The target is a PadR family transcriptional regulator from unclassified Candidatus Micrarchaeota.

Target sequence: MKAQESKALRRLKESLTTGNLWLSILTLLKKRDCYAYEISPLIKKQFGFEMNLIMGYLVLYKMEADGLISSYHMERKKYYKIIPFGKKQLENGKKLLTSTAARFG

Starting minibinder sequence: SSEELLRKLYALVEYYEGKGELPVEEGEEEFKEIWEVLVKKLGLSEDITKYIFYKAIKEAPPEILEAMVKELEELIKEYRKEKKEAEAQ

The predicted pose of the binder on its target:
């Protein structure tokens, strides 16, 4: 049986999942390079939420434009790879979340 | 329908590549809702959102694009429901 949650808690969950997909995507890519369209099922398996295919691809494009990841083609599939700046930003994001949570007591 | 939206998306890609004409006025109105939904979800400017969307559609394999179309139709449906509820207040 699932516990009832407030609208405020749901909004927080959304902000930490679909609202900041880059955190989850970078975590996956830190393990291995991924084909663009396998990321959605991997997100569901590891993080337990649904990633929309269109939104996920748009976020991936933005992440590459922001210098967090790079892409390449192999066997006519587009793959993504985390790069050093992306690794640094992931660690900074994790530290931000940890320190912020600590401030709530 | 999913097939109709897919056909319109291919026509849109061809238009932006300079290979065809933009679909009729009815199709353009449908695209306006697409932009509104994506801009709201992404929090980006309309110009950047359109650019990224066209790149995504152009690069998607056909089988993936069909899945994307179905997801887009659901996002539009959800957006219309939210808009109706907001207008009723």
């Amino acid at each position: 049986m699932k516990a009832q949650e407030s609208k405020a808690l749901r909004r927080l969950k959304e902000s930490l999942t679909t609202g900041n997909l880059w955190l989850s995507i970078l975590t996956l890519l830190k393990k291995r390079d991924c084909y663009a369209y396998e990321i959605s099922p991997l997100i569901k398996k590891q993080f337990g939420f649904e990633m929309n295919l269109i939104m996920g691809y748009l976020v991936l494009y933005k992440m590459e434009a922001d210098g967090l990841i790079s892409s390449y083609h192999m066997e006519r599939k587009k793959y993504y790879k985390i790069i050093p700046f992306g690794k640094k930003q992931l660690e900074n994001g994790k530290k931000l979340l940890t320190s912020t949570a600590a401030r709530f007591g | 329908s999913s097939e109709e939206l897919l056909r319109k998306l291919y026509a849109l890609v061809e238009y932006y590549e300079g290979k065809g004409e933009l679909p009729v006025e009815e199709g353009e109105e449908e695209f306006k809702e697409i932009w509104e939904v994506l801009v709201k979800k992404l929090g980006l400017s309309e110009d950047i959102t359109k650019y990224i969307f066209y790149k995504a559609i152009k690069e998607a394999p056909p089988e993936i694009l069909e899945a994307m179309v179905k997801e887009l139709e659901e996002l539009i449906k959800e957006y219309r429901k939210e808009k109706k509820e907001a207008e009723a207040q």

All structures and changes in binding described here are predictions from a computational model, not measurements.

## Candidate 1

The binder receives Leu42Arg, Leu44Val and Glu59Tyr. In the starting parent sequence, Leu42 rests against target Met55 and Leu58, Leu44 touches target Lys62, and Glu59 hydrogen-bonds to target Tyr57. The predicted effect is negative. The model finds no reliable placement for this binder, possibly because arginine brings charge into a nonpolar contact, although any of the three replacements could contribute.

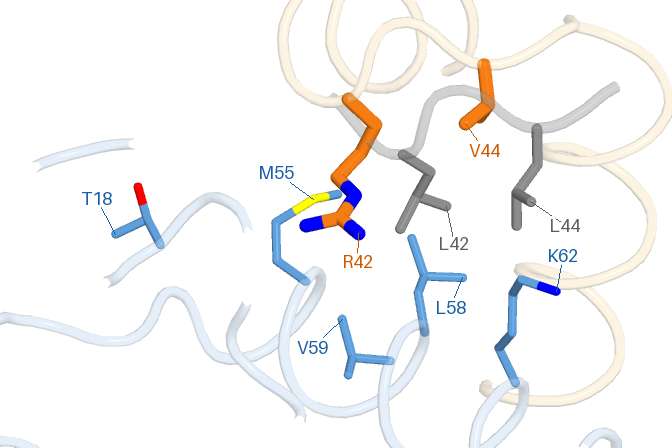
Leu42Arg and Leu44Val near target Met55, Leu58 and Lys62, with old side chains gray, new ones orange and target residues blue. Throughout, dashed lines are the polar contacts of just the one model drawn; some don't hold up in repeat predictions, and the text doesn't count them.

## Candidate 2

Ala56Val enlarges a side chain on binder helix 3 that touches target Tyr57. The modelled interface is about as good as before, and the replacement is not kept. Val56 reaches target Leu58 as well as Tyr57, but binder Glu59 loses its hydrogen bond and binder Met68 leaves target Tyr37. The gain and losses may cancel.

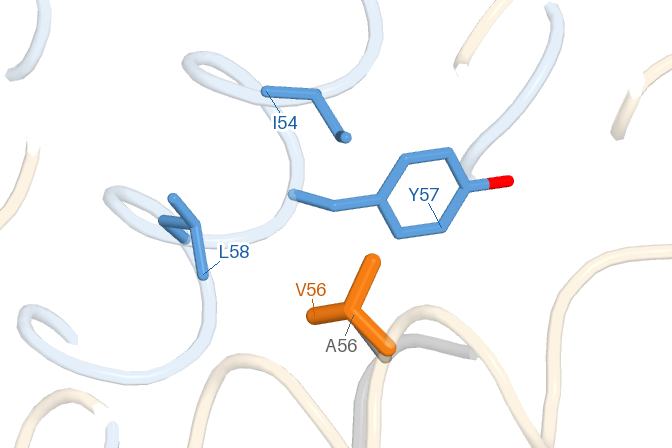
Ala56Val beside target Ile54, Tyr57 and Leu58.

## Candidate 3

Phe53Leu, Lys55Ala and Glu71Gln are combined. Binder Phe53 and Lys55 only graze target Leu58 and Tyr57, respectively, while Glu71 lies against target Asn52 and Leu53, hydrogen-bonding to the former and to the backbone of the latter. By the model, this candidate is less likely to bind. Its position on the target is uncertain, so contacts cannot explain the result.

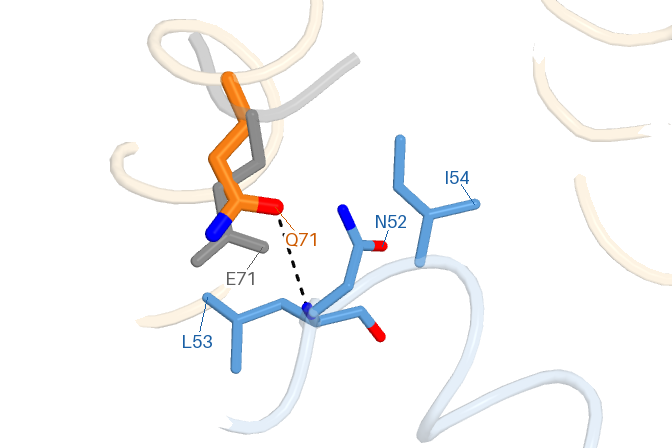
Glu71Gln with target Asn52, Leu53 and Ile54.

## Candidate 4

Met68Val alters a residue on binder helix 4 that nestles among target Tyr37, Leu53 and Ile54. The replacement is expected to hurt. No dependable complex emerges, and a plausible reason is that short, branched valine cannot span the nonpolar surface reached by flexible methionine.

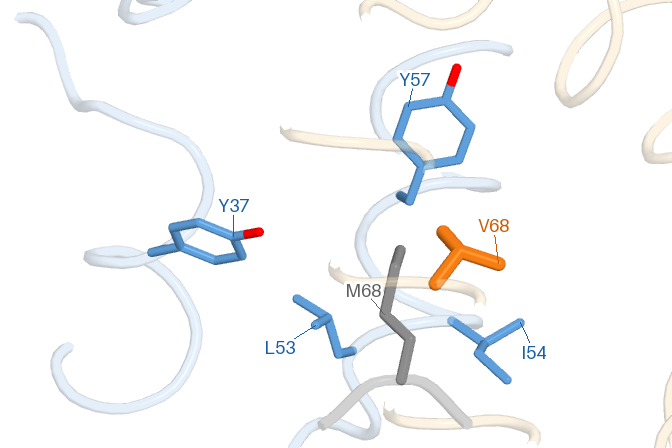
Met68Val among target Tyr37, Leu53, Ile54 and Tyr57.

## Candidate 5

The replacements are Lys55Arg, Ala56Gly and Ala60Phe. Binder Ala56 touches target Tyr57, which Lys55 just brushes, and Ala60 has marginal contact with target Tyr37. The modelled interface deteriorates, and the binder has no clear placement. Glycine may loosen helix 3, or phenylalanine may crowd the following loop, but these effects are not separated.

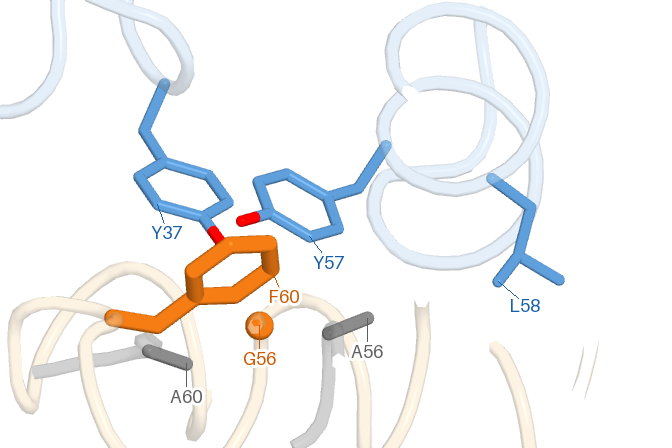
Ala60Phe and Ala56Gly, overlaid on the parent pose, with target Tyr37, Tyr57 and Leu58.

## Candidate 6

Leu44Gln, Glu59Trp and Met68His are made together. Binder Leu44 meets target Lys62, Glu59 hydrogen-bonds to target Tyr57, and Met68 covers target Tyr37, Leu53 and Ile54. The combination is less likely to bind, according to the model. New contacts cannot be assigned, though a polar histidine ring in methionine's nonpolar site is one possible cause.

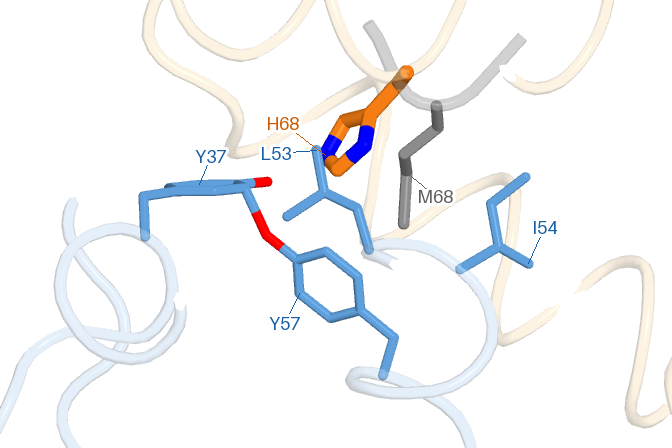
Met68His near target Tyr37, Leu53, Ile54 and Tyr57.

## Candidate 7

Tyr51Ile is paired with Ala56Val, at binder positions that touch target Tyr61 and Tyr57, respectively. The modelled interface improves, and this candidate becomes the parent sequence.

Ile51 makes no lasting target contact, whereas Val56 meets target Tyr57, Leu58 and Tyr61. Binder Glu71 also gains a hydrogen bond to the backbone of target Ile54. Since Ala56Val alone is neutral, the gain appears to need Tyr51Ile, by itself or in cooperation with valine. Removing the bulky ring may let helix 3 settle against the target.

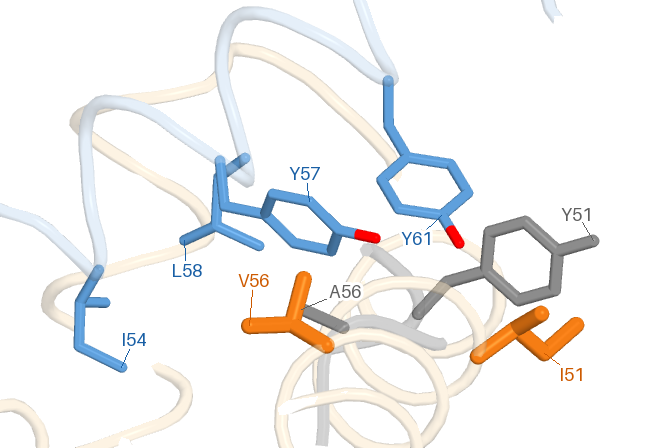
Ala56Val and Tyr51Ile with target Ile54, Tyr57, Leu58 and Tyr61.

## Candidate 8

Met68Phe replaces a binder methionine that now contacts target Leu53 and Ile54. The predicted effect is strongly negative, and no trustworthy bound arrangement is found. Phenylalanine is also nonpolar, so the result suggests that shape and flexibility matter here as well as hydrophobicity.

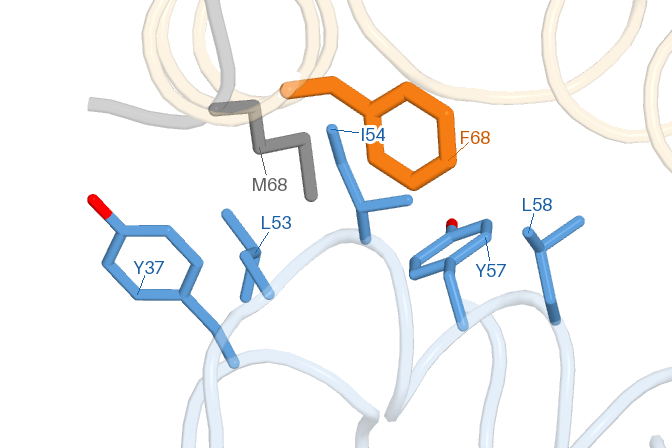
Met68Phe beside target Tyr37, Leu53, Ile54, Tyr57 and Leu58.

## Candidate 9

This candidate carries Leu38Ile, Ala60Leu and Glu71Asp. Binder Leu38 leans on target Leu58, and Ala60 grazes target Tyr37. Glu71 touches target Asn52 and Leu53 and hydrogen-bonds to the target backbone at Leu53 and Ile54. The modelled interface deteriorates sharply. With the binder's position unresolved, altered branching at 38, added bulk at 60 and shorter reach at 71 all remain possible causes.

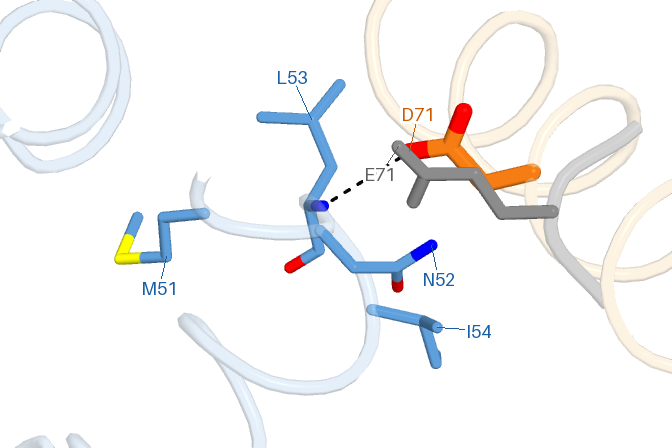
Glu71Asp near target Met51, Asn52, Leu53 and Ile54.

## Candidate 10

Phe53Val, Glu59Ile and Pro61Lys are introduced. Binder Phe53 lightly touches target Ile54 and Leu58, Glu59 now hydrogen-bonds to target Tyr61, and Pro61 sits against target Tyr37. The model makes binding far less likely and gives no credible complex. Proline stiffens loops and fits well against aromatic rings, so its loss may contribute, but it is not tested alone.

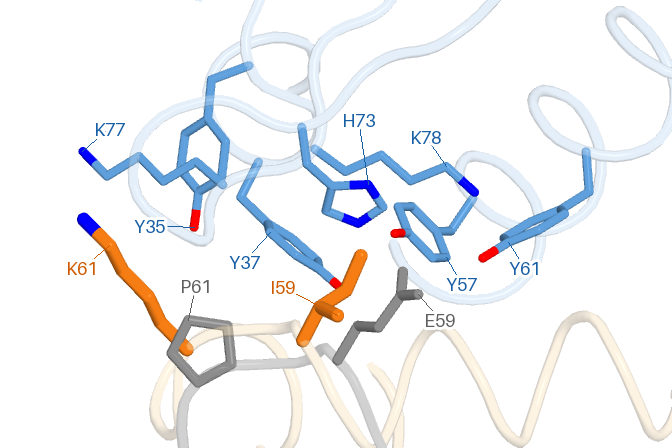
Glu59Ile and Pro61Lys, overlaid on the parent pose, with target residues including Tyr37, Tyr57, Tyr61 and Lys78.

## Candidate 11

Glu71Gly removes the binder side chain that touches target Asn52 and Leu53 and hydrogen-bonds to the target backbone at Leu53 and Ile54. The replacement is expected to help greatly, and it enters the parent sequence.

Gly71 hydrogen-bonds through its own backbone to target Asn52, while binder Ile52 loses contact with target Leu58. Glycine usually costs helix stability, but here it may allow a closer approach and avoid the cost of stripping water from a charged group. The glutamate's hydrogen bonds apparently do not repay the cost of accommodating it.

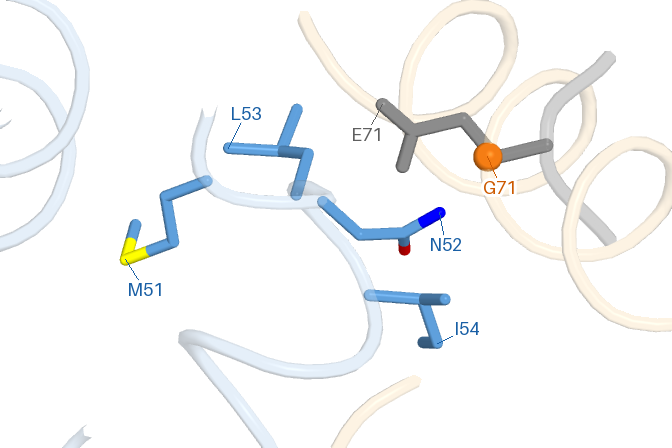
Glu71Gly beside target Met51, Asn52, Leu53 and Ile54.

## Candidate 12

The binder receives Lys41Arg, Lys55Arg and Ala67Lys. Lys41 rests on target Met55, Lys55 rests on target Tyr61, and Ala67 scarcely reaches target Leu53. The predicted effect is positive, and all three are carried forward.

Both arginines keep the existing partners, and Lys67 lies against target Leu53. Binder Leu42 gains contact with target Met55 and a backbone hydrogen bond to target Lys62, and binder Ile52 regains target Leu58, although binder Ile64 leaves target Tyr57. The long side chains may cover nonpolar surface while keeping their charges in water, but no single replacement can be credited.

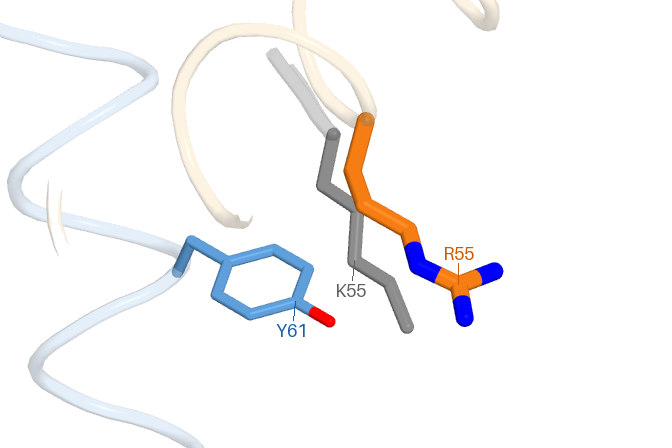
Lys55Arg next to target Tyr61.

## Candidate 13

Met68Phe and Leu75Met alter binder helix 4, where Met68 now contacts target Leu53, Ile54 and Tyr57, and Leu75 contacts target Asn52 and Met55. The modelled interface deteriorates severely. The binder shifts, and neither new residue holds a steady target contact. Binder Leu42 loses its hydrogen bond to target Lys62, and Pro61 leaves target Tyr37. Given candidate 8, phenylalanine is the likelier cause.

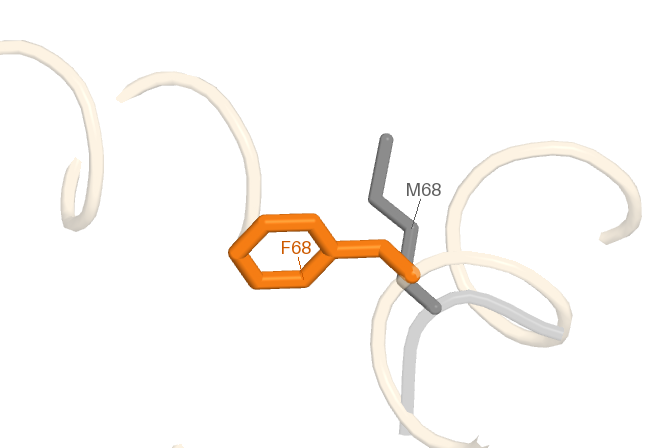
Met68Phe, with the parent binder overlaid on the new pose and no target residue near enough to draw.

## Candidate 14

Leu38Tyr, Ala60Tyr and Pro61Val are combined. Binder Leu38 touches target Leu58, while Pro61 and, faintly, Ala60 touch target Tyr37. These replacements are expected to hurt greatly. The model cannot place the binder with confidence, perhaps because the tyrosines crowd the interface or the loop changes shape without proline.

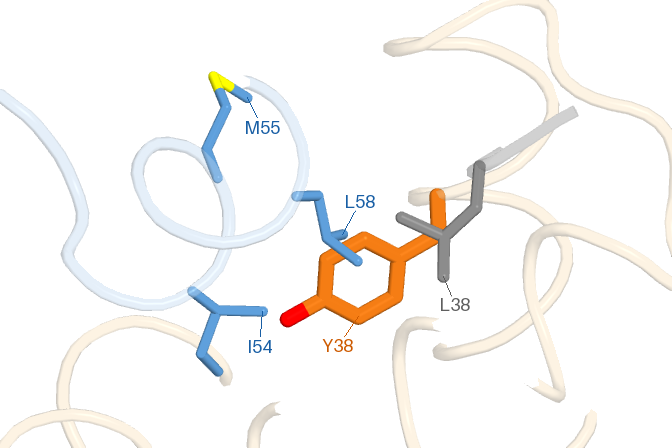
Leu38Tyr near target Ile54, Met55 and Leu58.

## Candidate 15

Met68Phe is paired with Gly71Glu. Binder Met68 lies against target Leu53, Ile54 and Tyr57, and the Gly71 backbone hydrogen-bonds to target Asn52. By the model, the candidate is far less likely to bind.

Phe68 keeps methionine's partners and Glu71 bonds to the target backbone at Leu53 and Ile54, but the binder moves. Despite some new contacts elsewhere, its Arg41, Arg55 and Val56 lose target Met55, Tyr61 and Leu58, respectively, and Arg55 approaches the like-charged target Lys78. Accommodating the extra bulk on helix 4 seems to disturb the other helices' contacts.

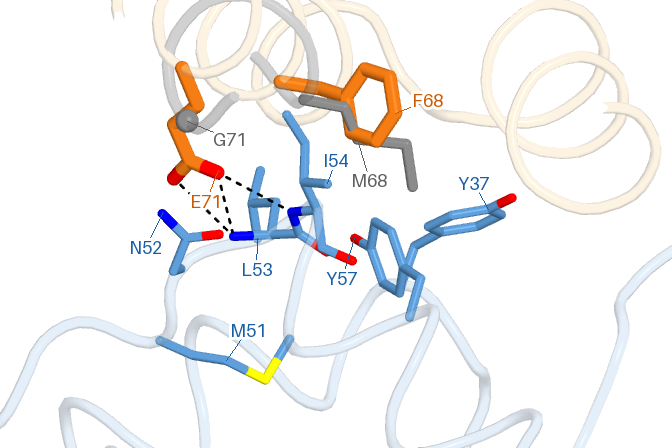
Met68Phe and Gly71Glu with target Tyr37, Asn52, Leu53, Ile54 and Tyr57.

## Candidate 16

Gly71Glu alone restores the starting residue where the binder backbone hydrogen-bonds to target Asn52. The predicted effect is large and negative. Glu71 touches target Asn52 and Leu53 and bonds to the Leu53 backbone, while binder Leu42 loses its hydrogen bond to target Lys62. This mirrors candidate 11 and supports the inference that glutamate's bulk or charge is costly here.

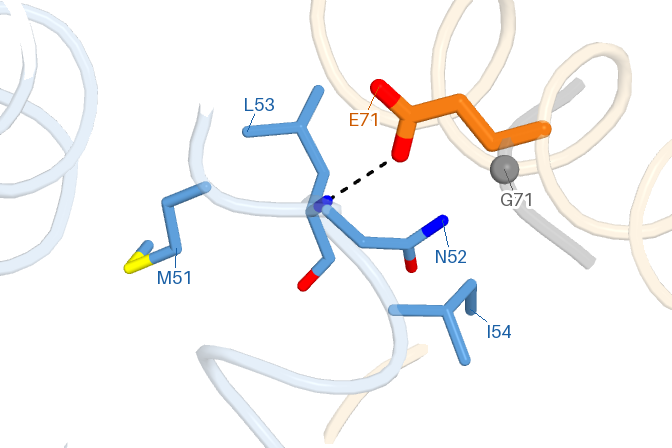
Gly71Glu beside target Met51, Asn52, Leu53 and Ile54.

## Candidate 17

The replacements are Leu44Asp and Met68Phe. Binder Leu44 touches target Lys62, and Met68 touches target Leu53, Ile54 and Tyr57. Binding becomes much less likely in the model, which yields no reliable complex. The earlier behavior of Met68Phe could account for this, leaving the role of aspartate unclear.

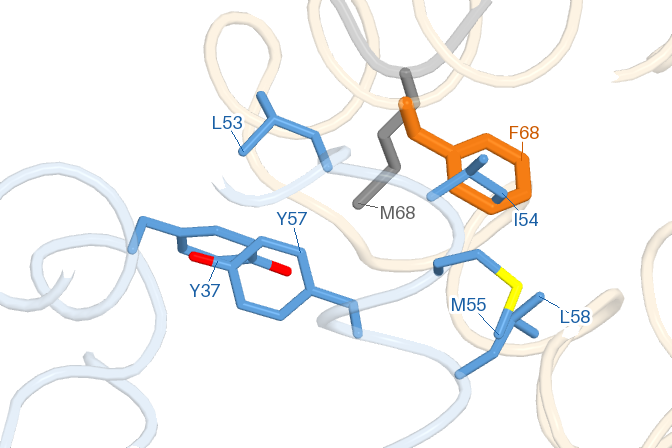
Met68Phe, overlaid on the parent pose, with target residues including Leu53, Ile54 and Tyr57.

## Candidate 18

Leu44Asp, Gly71Glu and Leu75Met are made together. Binder Leu44 contacts target Lys62, Gly71 hydrogen-bonds to target Asn52, and Leu75 contacts target Asn52 and Met55. The modelled interface deteriorates.

Asp44 forms a salt bridge with target Lys62, which binder Leu42 now also leans on. Glu71 bonds to the target backbone at Leu53 and Ile54, and Met75 retains only target Met55. The new charge pair apparently fails to make up for losing glycine.

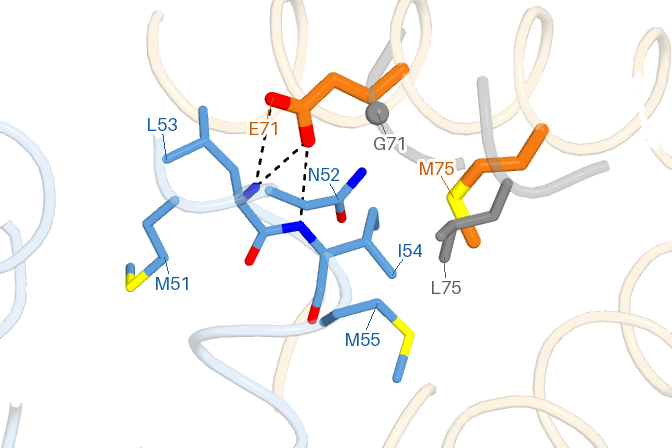
Gly71Glu and Leu75Met near target Asn52, Leu53, Ile54 and Met55.

## Candidate 19

Gly71Glu and Leu75Met change two binder residues that meet target Asn52, with Leu75 also touching target Met55. The pair is expected to hurt. Glu71 touches target Asn52 and Leu53 and bonds to the Leu53 backbone, Met75 contacts target Met55, and binder Leu42 loses its hydrogen bond to target Lys62. The penalty is smaller than for Gly71Glu alone, so Met75 may soften it, though the contacts do not show how.

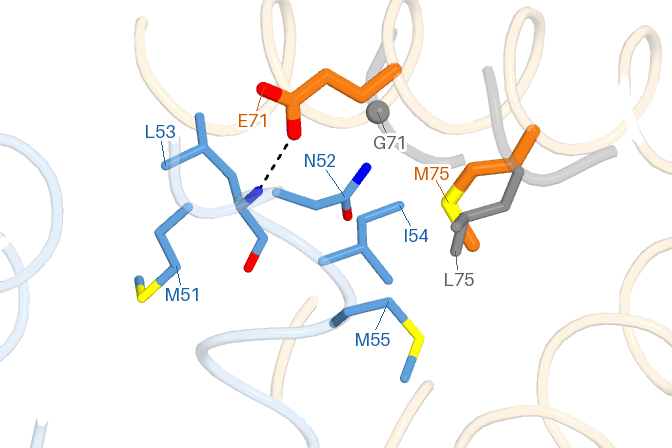
Gly71Glu and Leu75Met with the target stretch from Met51 to Met55.

## The resulting design

Candidate 12 is the best overall and, by the model, far more likely to bind than the starting design. It carries Lys41Arg, Tyr51Ile, Lys55Arg, Ala56Val, Ala67Lys and Glu71Gly, and its interface is predicted with confidence.

Final sequence: SSEELLRKLYALVEYYEGKGELPVEEGEEEFKEIWEVLVKRLGLSEDITKIIFYRVIKEAPPEILEKMVKGLEELIKEYRKEKKEAEAQ

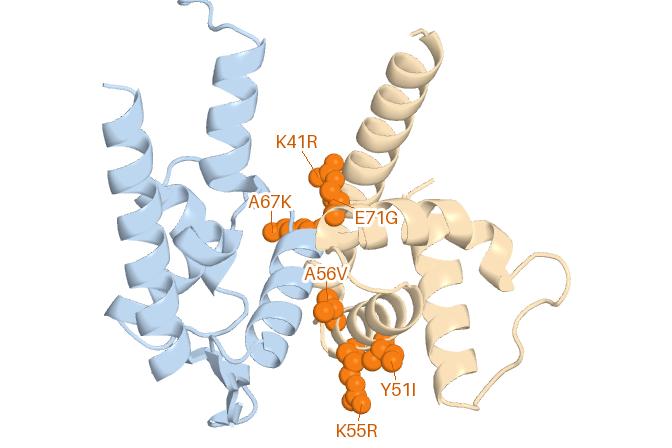
The whole final complex, with the target pale blue, the binder pale orange and side chains that differ from the start as orange spheres.

## What the predictions favor

The predictions favor closely fitting nonpolar side chains over the target's helical surface from Leu53 to Tyr61. Binder Leu38, Leu42, Ile52, Phe53 and Val56 gather around target Leu58, with Val56 also reaching target Tyr57 and Tyr61. Valine at 56 accompanies a predicted gain only when binder Tyr51 becomes isoleucine.

The clearest preferences are on binder helix 4. Position 68 favors flexible methionine against target Leu53, Ile54 and Tyr57. Position 71 favors glycine, whose backbone bonds to target Asn52, with binder Leu75 covering target Asn52 and Met55 nearby.

Around this core, the favored design sets long Arg41, Arg55 and Lys67 side chains against target Met55, Tyr61 and Leu53. Binder Pro61 and Ile64 rest on target Tyr37, Glu59 forms a salt bridge with target Lys78, and Leu44 meets target Lys62. None of these positions is tested alone, so their requirements are less certain.

The predictions argue against valine or phenylalanine at binder position 68 and glutamate at 71, and more tentatively against bulky residues at 60 or removing Pro61. An added hydrogen bond or salt bridge is not expected to help if it comes at the expense of close fit.